Designing a nanobody against FliW

The target is the flagellar assembly factor FliW from Proteinivorax.

Target sequence: MEAAQKIREQTIINFPKGLLGFEHLKEYIILEEPGSEGIFYWLQSCQESTVEFLVTRPQLFVNYKVNVELEQLEDIGVTKPDQVETLSIVNLPQDITKATVNLRAPVIINHQTLQGKQLVLNDEKLSIKYPLYKKELK

Starting nanobody, numbered sequentially along the chain: QVQLQESGGGLVQAGGSLRLSCAASGSLQPKSFVGWYRQAPGKQRELVAVIFARATSYADSVKGRFTISRDNAKNTVYLQMDSLRPEDTAVYYCNAVNYDDDDDDYWGQGTQVTVSS

In silico complex, binder last:
Amino acid sequence: MEAAQKIREQTIINFPKGLLGFEHLKEYIILEEPGSEGIFYWLQSCQESTVEFLVTRPQLFVNYKVNVELEQLEDIGVTKPDQVETLSIVNLPQDITKATVNLRAPVIINHQTLQGKQLVLNDEKLSIKYPLYKKELK
Amino acid sequence: QVQLQESGGGLVQAGGSLRLSCAASGSLQPKSFVGWYRQAPGKQRELVAVIFARATSYADSVKGRFTISRDNAKNTVYLQMDSLRPEDTAVYYCNAVNYDDDDDDYWGQGTQVTVSS
Repeated sequence: MEAAQKIREQTIINFPKGLLGFEHLKEYIILEEPGSEGIFYWLQSCQESTVEFLVTRPQLFVNYKVNVELEQLEDIGVTKPDQVETLSIVNLPQDITKATVNLRAPVIINHQTLQGKQLVLNDEKLSIKYPLYKKELK
Repeated sequence: QVQLQESGGGLVQAGGSLRLSCAASGSLQPKSFVGWYRQAPGKQRELVAVIFARATSYADSVKGRFTISRDNAKNTVYLQMDSLRPEDTAVYYCNAVNYDDDDDDYWGQGTQVTVSS
């Protein structure tokens, strides 16, 4: 089960408490970013389609090791770790060399119940704006 | 390891067009930033355009005239240069940033673009 698990496209995920800053929006459709081969997805609100979030699996870019207790995930129906998909929101400004990923506030999805939540982790070493473009000007 | 090879440079009259290609050995992963830089004689190398997934950004001096695009099936990134001006004369370099190796900032050898009056 270690092969790259693609999230099933056009799946509707229910976020009972919404996402940070958009708590009133509860339902999101998952759309693969075209040509990304399962690396990038959009979470697009079913209620307000102009609200969408680019997400990725953070372990594709960093050595991402976080501890989340199963008790924190009971409200989205998690009983086993293999039900969980962990995603991080990507911020793409107009100058995309300044793209960042939020490692401190992952989006957790239970792919069996199709429910999700966003957690804010207590580890202050996890960046909210981790740069994706690591090149320094020489 | 990724090796990059630019092509499509040459001599063109002002107002003309060229399409540069950057072919990669191995796969250009969608998570890689791929960009075009240019260096005119006596000037610093400057970023011209960059693509990351389907997002693009451009230097102000080329917006509306240049278009970067990606063909994953051909493992190639393009720079379409329209409405060329003499100040676009430079050596153009392709660059890729690979996250799988922290010191891997891959550059091609460059292709000369010369725009005559």

All structures and binding changes here are a model's predictions, not observations.

Step 1 tests Val50Ile + Phe52Leu + Asp105Lys. In the binder's CDR2, Val50 touches target Ile96, and Phe52 sits among target Phe40, Leu92, Ile96 and Leu132. Asp105, in CDR3, grazes target Lys135. Predicted binding is essentially unchanged, so the starting design remains the incumbent, the best design so far. The longer Ile50 adds target Thr97 and Tyr133, while Leu52 keeps only Phe40, so a gain and a loss in packing may cancel.

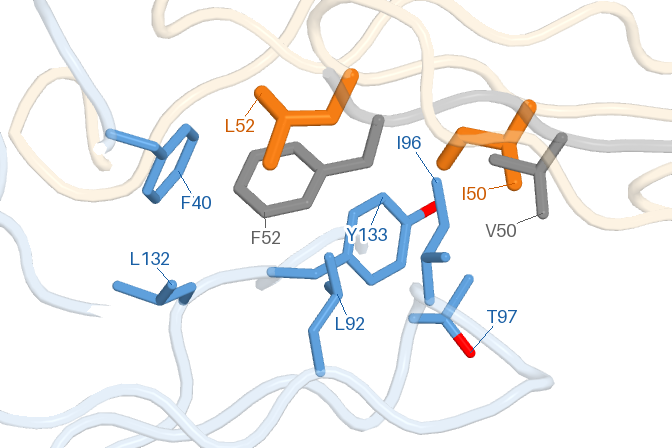
Phe52Leu and Val50Ile near target Phe40, Ile96 and Tyr133, with old side chains gray, new ones orange and target residues blue. These views use one predicted model apiece and draw its polar contacts as dashes; only those that persist from model to model count as bonds in the text.

Step 2 is Pro30Ile + Phe33Tyr + Ser57Ile. In CDR1, Pro30 rests on target Ser36 and Ile39, and Phe33 on target Ile96, Ala99, Leu132 and Tyr133. Ser57, in CDR2, packs against target Ile96 and hydrogen-bonds to its backbone. The combination is computed to be strongly unfavorable. The model finds no reliable placement for the binder, so there are no new contacts to interpret.

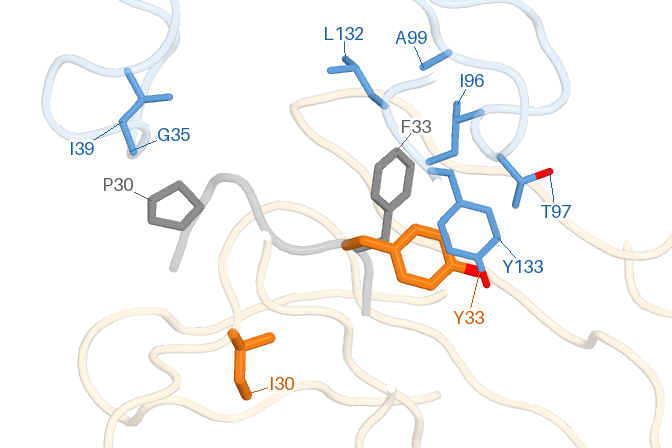
Phe33Tyr and Pro30Ile near target Ile39, Ile96 and Tyr133, with the variant laid onto the earlier pose.

Step 3 makes one mutation, Ser57Arg, at the serine bonded to the backbone of target Ile96. By the model, this variant is far less likely to bind, and its position on FliW is uncertain. A long, charged arginine probably cannot reproduce the close approach of a small hydroxyl.

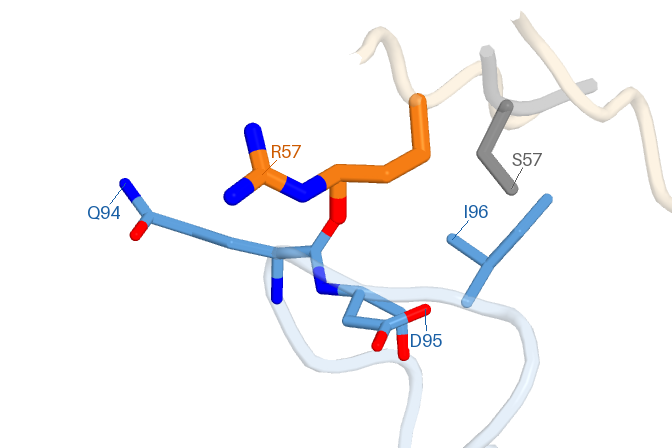
Ser57Arg beside target Gln94, Asp95 and Ile96.

Step 4 combines Ser57Ala + Tyr99Phe. Ser57 bonds to target Ile96, while Tyr99, in CDR3, packs on target Phe61 and Leu132 and bonds to the backbone of Leu132 and Tyr133. The pair is predicted to impair binding severely, leaving no dependable model of the complex. Each mutation removes a hydroxyl, so lost hydrogen bonds are a plausible cause, but the two effects cannot be separated.

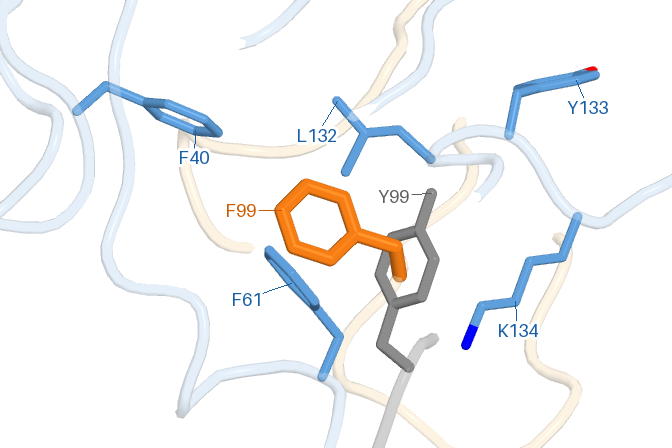
Tyr99Phe near target Phe61, Leu132 and Tyr133.

Step 5 tries Phe33Glu + Tyr99Trp + Asp105Ile. Binder Phe33 and Tyr99 both touch target Leu132 and Tyr133, and Asp105 lies at the margin by target Lys135. The computed effect is very unfavorable, with no trustworthy binding geometry. Placing a carboxylate in the nonpolar surroundings of Phe33 could be costly, though the other mutations may contribute.

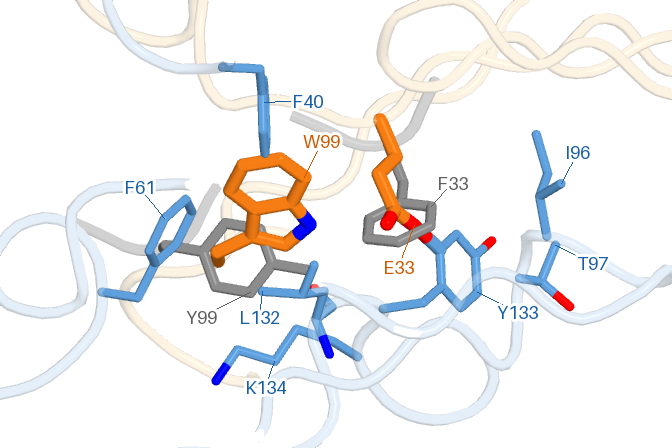
Tyr99Trp and Phe33Glu near target Phe61, Ile96 and Tyr133.

Step 6 is Phe33Leu + Arg54Lys + Asn95Asp. Phe33 covers the patch around target Ile96, Arg54 in CDR2 leans on target Glu33, and Asn95 in CDR3 brushes target Tyr133 and Lys135. The model rates binding as much less likely and cannot settle on a placement. Leucine may cover the patch less well than a flat ring, but it is not tested alone.

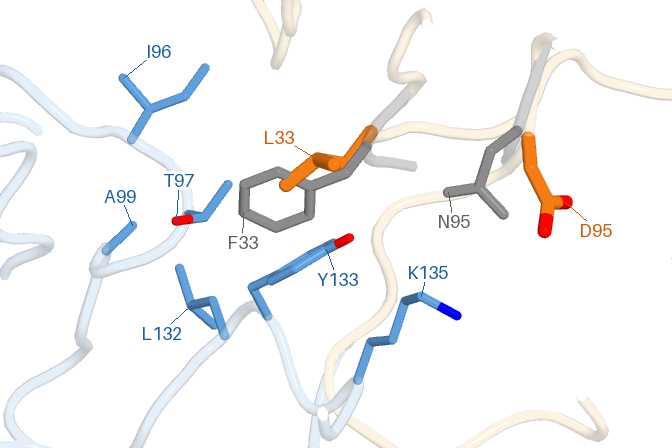
Phe33Leu and Asn95Asp near target Ile96, Tyr133 and Lys135, with the variant laid onto the earlier pose.

Step 7 brings Lys31Asn + Phe33Leu + Val50Leu. Lys31, in CDR1, bonds to the backbone of target Leu60 and touches Phe61, while binder Phe33 and Val50 share target Ile96. A large impairment of binding is predicted, again without a reliable structure. Every variant so far that replaces Phe33 has fared badly, which suggests that the ring matters.

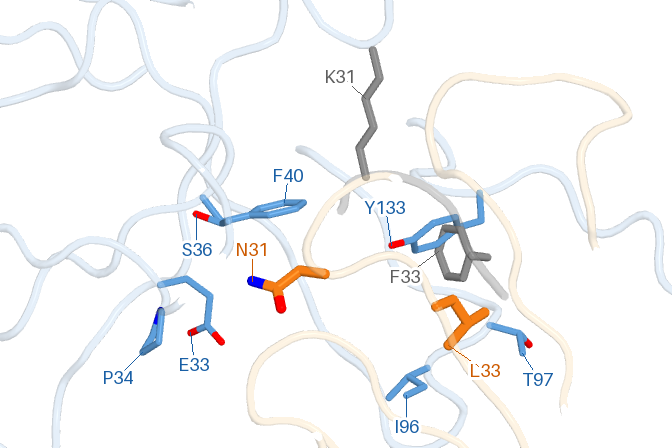
Phe33Leu and Lys31Asn near target Phe40, Ile96 and Tyr133.

Step 8 changes neighbors in CDR1, Gln29Gly + Pro30Asn. Gln29 has no lasting contact, and Pro30 lies against target Ser36 and Ile39. The pair is predicted to improve binding and becomes the incumbent. Asn30 hydrogen-bonds to target Glu33 and to the backbone of Pro34, and its own backbone pairs with that of Gly35. Binder Ser27 also gains a bond to target Glu37. Unlike proline, asparagine has a backbone NH and a polar side chain to offer this loop, and the flexible Gly29 may help it fit.

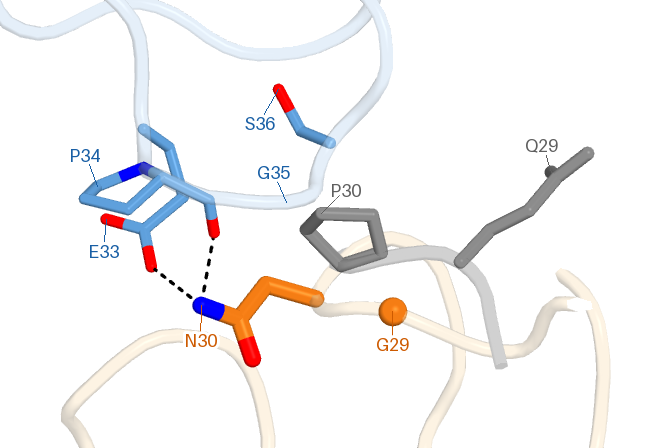
Pro30Asn and Gln29Gly beside target Glu33, Pro34 and Gly35, with the old binder laid onto the new pose.

Step 9 is Asp105Asn, at a residue that now packs against target Lys135. This is computed to be highly unfavorable. Asn105 only skims target Lys134, Lys135 and Glu136, and binder Ser27, Tyr37 and Val97 each lose a contact. Lost charge attraction is a tempting explanation, but the variant with lysine here was tolerated in step 1. The contacts do not account well for so large a drop.

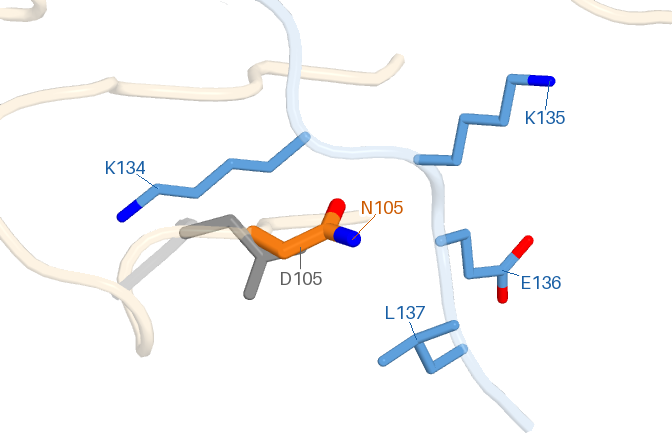
Asp105Asn beside target Lys134, Lys135 and Glu136.

Step 10 alters CDR3 with Val97Gln + Tyr99Val + Asp102Pro. Val97 touches target Tyr133 and Lys135, Tyr99 now touches target Ile39, Leu60 and Phe61, and Asp102 is just within reach of target Lys134. By the model, the variant is more likely to bind, and it is the new incumbent. Gln97 hydrogen-bonds to the backbone of target Leu132, Lys134 and Lys135, Val99 fits against target Phe40 and Phe61, and Pro102 rests on Lys134. An amide suits exposed backbone, and proline may stiffen CDR3, but the credit belongs to the set.

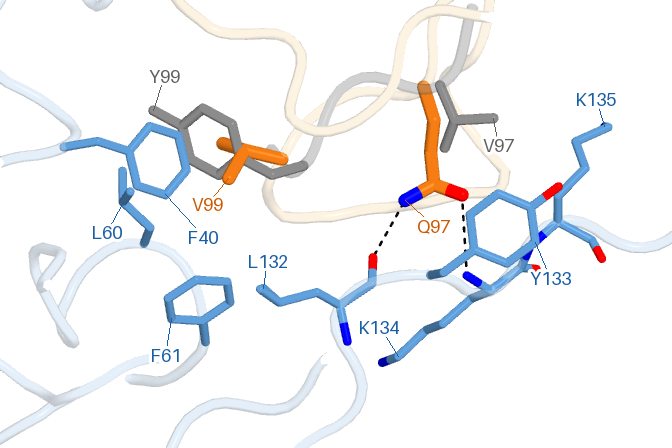
Tyr99Val and Val97Gln near target Phe40, Phe61 and Leu132 through Lys135.

Step 11 tests Ala53Pro + Ser57His in CDR2. Ala53 touches target Glu33, and Ser57 now bonds to the backbone of both target Gln94 and Ile96. The model predicts impaired binding, so the incumbent stays. Pro53 adds contact with target Phe40, and His57 packs on target Asp95 and Ile96 without serine's hydrogen bonds. Extra packing apparently does not make up for them.

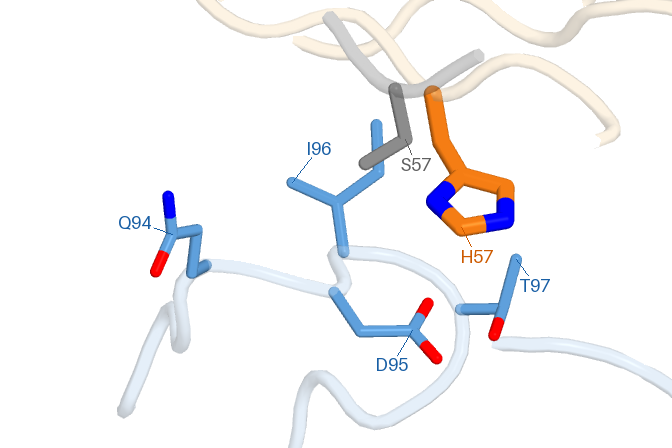
Ser57His beside target Gln94, Asp95 and Ile96.

Step 12 is Ser57Gly + Pro102Gln, replacing the serine bonded to target Gln94 and Ile96 and the proline against target Lys134. Binding becomes far less likely in the model. Gln102 finds the backbone of target Pro131 and Leu132, but Gly57 scarcely reaches Ile96, and binder Gln97 loses its bond to Lys135. Both mutations also add flexibility, which may compound the lost contacts.

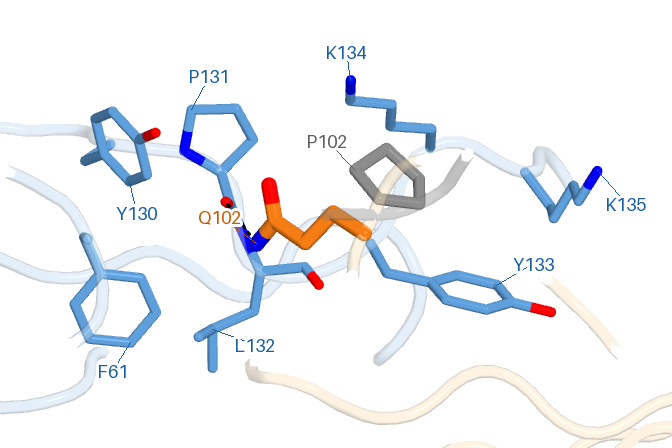
Pro102Gln near target Pro131, Leu132 and Lys134.

Step 13 makes Asp100Leu, at a CDR3 residue lying against target Leu60. The mutation is computed to be favorable and is carried into the incumbent. Leu100 packs on target Ile39, Leu60 and Phe61. Elsewhere, binder Asn30 firms up its contacts with target Glu33 and Pro34, while Ser27, Phe52 and Asn72 each lose one. Leucine probably helps by covering a nonpolar patch where a carboxylate would give up water for little return.

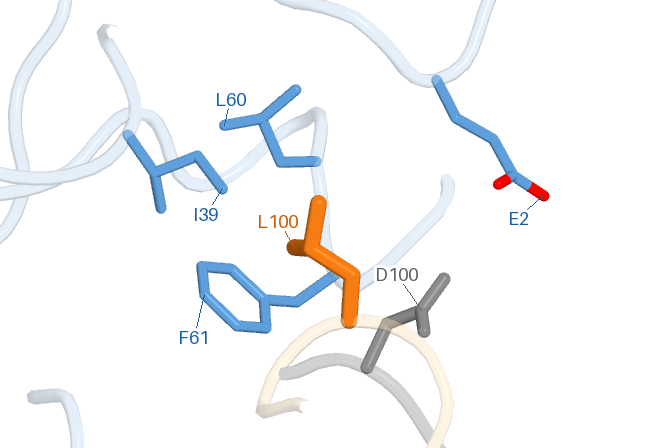
Asp100Leu beside target Ile39, Leu60 and Phe61.

Step 14 tries Asp104Leu + Asp105Asn, two CDR3 positions with no persistent target contact in the incumbent. The model sees no real change in binding, and neither mutation is kept. Leu104 finds no partner, Asn105 grazes target Glu136, and framework Tyr37 and Trp107 also reach Glu136. The contrast with step 9 suggests that the effect of Asp105Asn depends on the rest of CDR3.

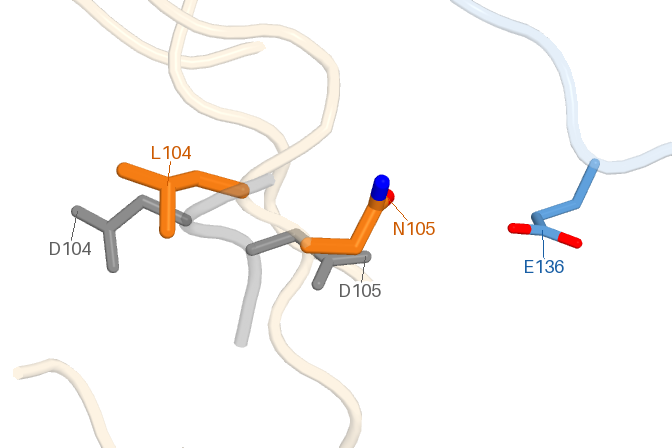
Asp105Asn and Asp104Leu near target Glu136.

Step 15 pairs Gly29Ser + Ser57Tyr. Gly29 lightly touches target Gly35, and Ser57 bonds to target Gln94 and Ile96 while packing on Asp95. The computed result is unfavorable. Ser29 gains a hydrogen bond to target Glu37, but binder Asn30 lets go of target Glu33 and Pro34. Tyr57 lies along target Gln94 to Ile96 without the backbone bonds. Either loss could explain the decline.

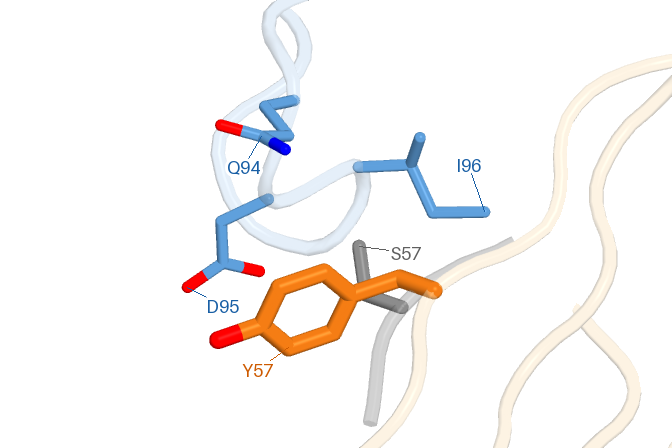
Ser57Tyr beside target Gln94, Asp95 and Ile96.

Step 16 is Ala53Lys, at the alanine next to target Glu33. It is predicted to impair binding sharply. Lys53 does form a salt bridge with Glu33, but binder Arg54 loses its salt bridge to target Glu52 and its packing on Trp42. The long side chain probably displaces its neighbor from a more valuable arrangement.

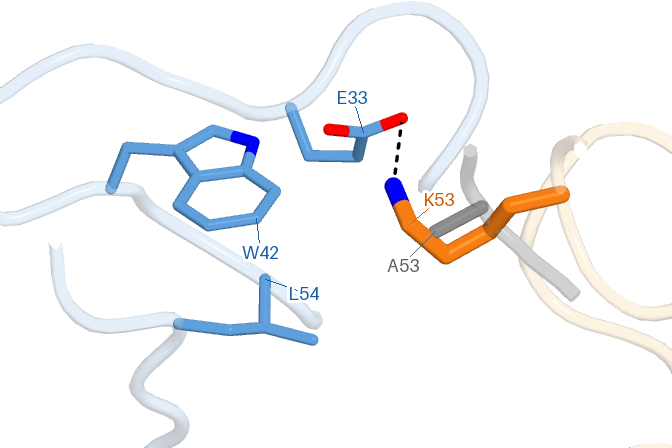
Ala53Lys near target Glu33, Trp42 and Leu54.

Step 17 combines Phe33Tyr + Ser57Asn. Phe33 packs on target Ile96, Leu132 and Tyr133, and Ser57 holds the backbone of target Gln94 and Ile96. The variant is much less likely to bind, by the model. Tyr33 keeps the ring's contacts and bonds to the Ile96 backbone, while Asn57 trades serine's backbone bonds for one to target Asp95. The new bonds seem to be poor substitutes, though either mutation may be responsible.

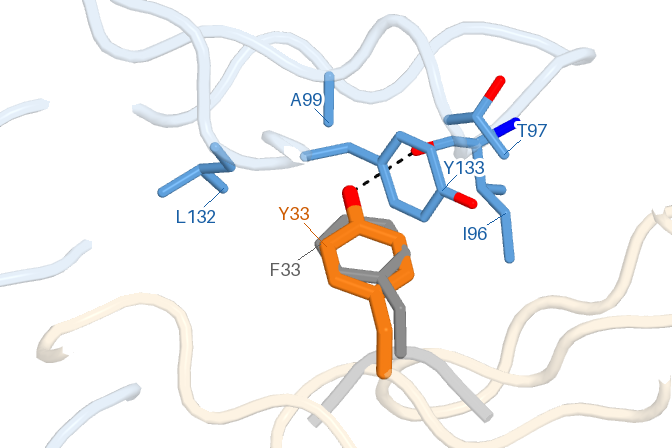
Phe33Tyr near target Ile96, Leu132 and Tyr133.

Step 18 tests Asn30Thr + Ser57Glu. Asn30 bonds to target Glu33, Pro34 and Gly35, and Ser57 to target Gln94 and Ile96. This is computed to be strongly unfavorable. Thr30 merely packs on target Ile39, and Glu57 on target Ile96. Losing the hydrogen bonds to both target loops is the likely reason.

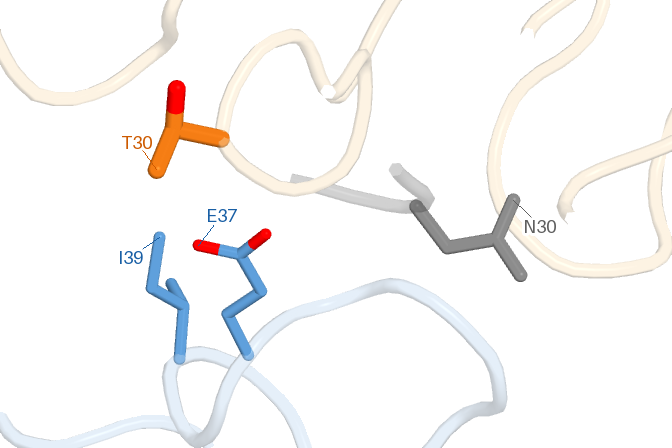
Asn30Thr near target Glu37 and Ile39, with the old binder laid onto the new pose.

The best design is the incumbent from step 13, carrying Gln29Gly + Pro30Asn + Val97Gln + Tyr99Val + Asp100Leu + Asp102Pro. It is predicted to bind far better than the start, with a confidently modelled interface.

Final sequence: QVQLQESGGGLVQAGGSLRLSCAASGSLGNKSFVGWYRQAPGKQRELVAVIFARATSYADSVKGRFTISRDNAKNTVYLQMDSLRPEDTAVYYCNAQNVLDPDDDYWGQGTQVTVSS

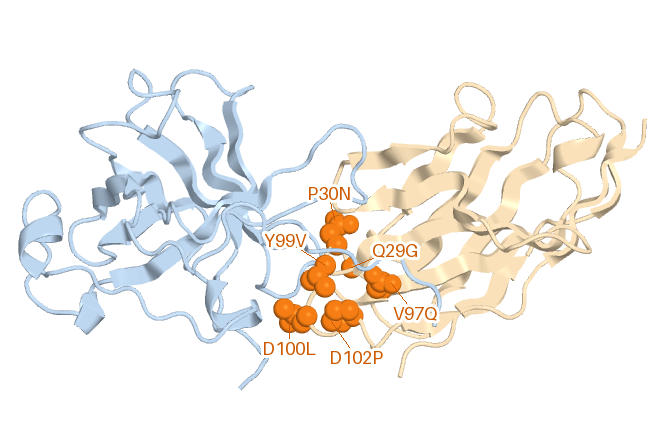
The whole final complex, with FliW pale blue, the binder pale orange and side chains that differ from the start as orange spheres.

The predictions favor nonpolar side chains over FliW's hydrophobic patches. Binder Phe33 covers target Ile96, Leu132 and Tyr133, flanked by Val50 and Phe52, and every variant that replaces it does poorly, though always with other mutations present. Binder Val99 and Leu100 cover target Ile39, Phe40, Leu60 and Phe61, with leucine preferred to aspartate at 100.

Around these patches, the predictions favor neutral polar groups that reach the target's backbone. Binder Asn30, beside Gly29, engages target Glu33 to Gly35. Ser57 bonds to target Gln94 and Ile96, and no variant that replaces it keeps pace. Gln97 bonds to target Lys134, against which Pro102 also packs. A small Ala53 appears to leave binder Arg54 room to meet target Trp42 and Glu52.

The changes to avoid, by the model, are replacing binder Ser57 or Phe33, disturbing the bonds of Asn30, and adding a salt bridge at position 53 at the expense of the one beside it.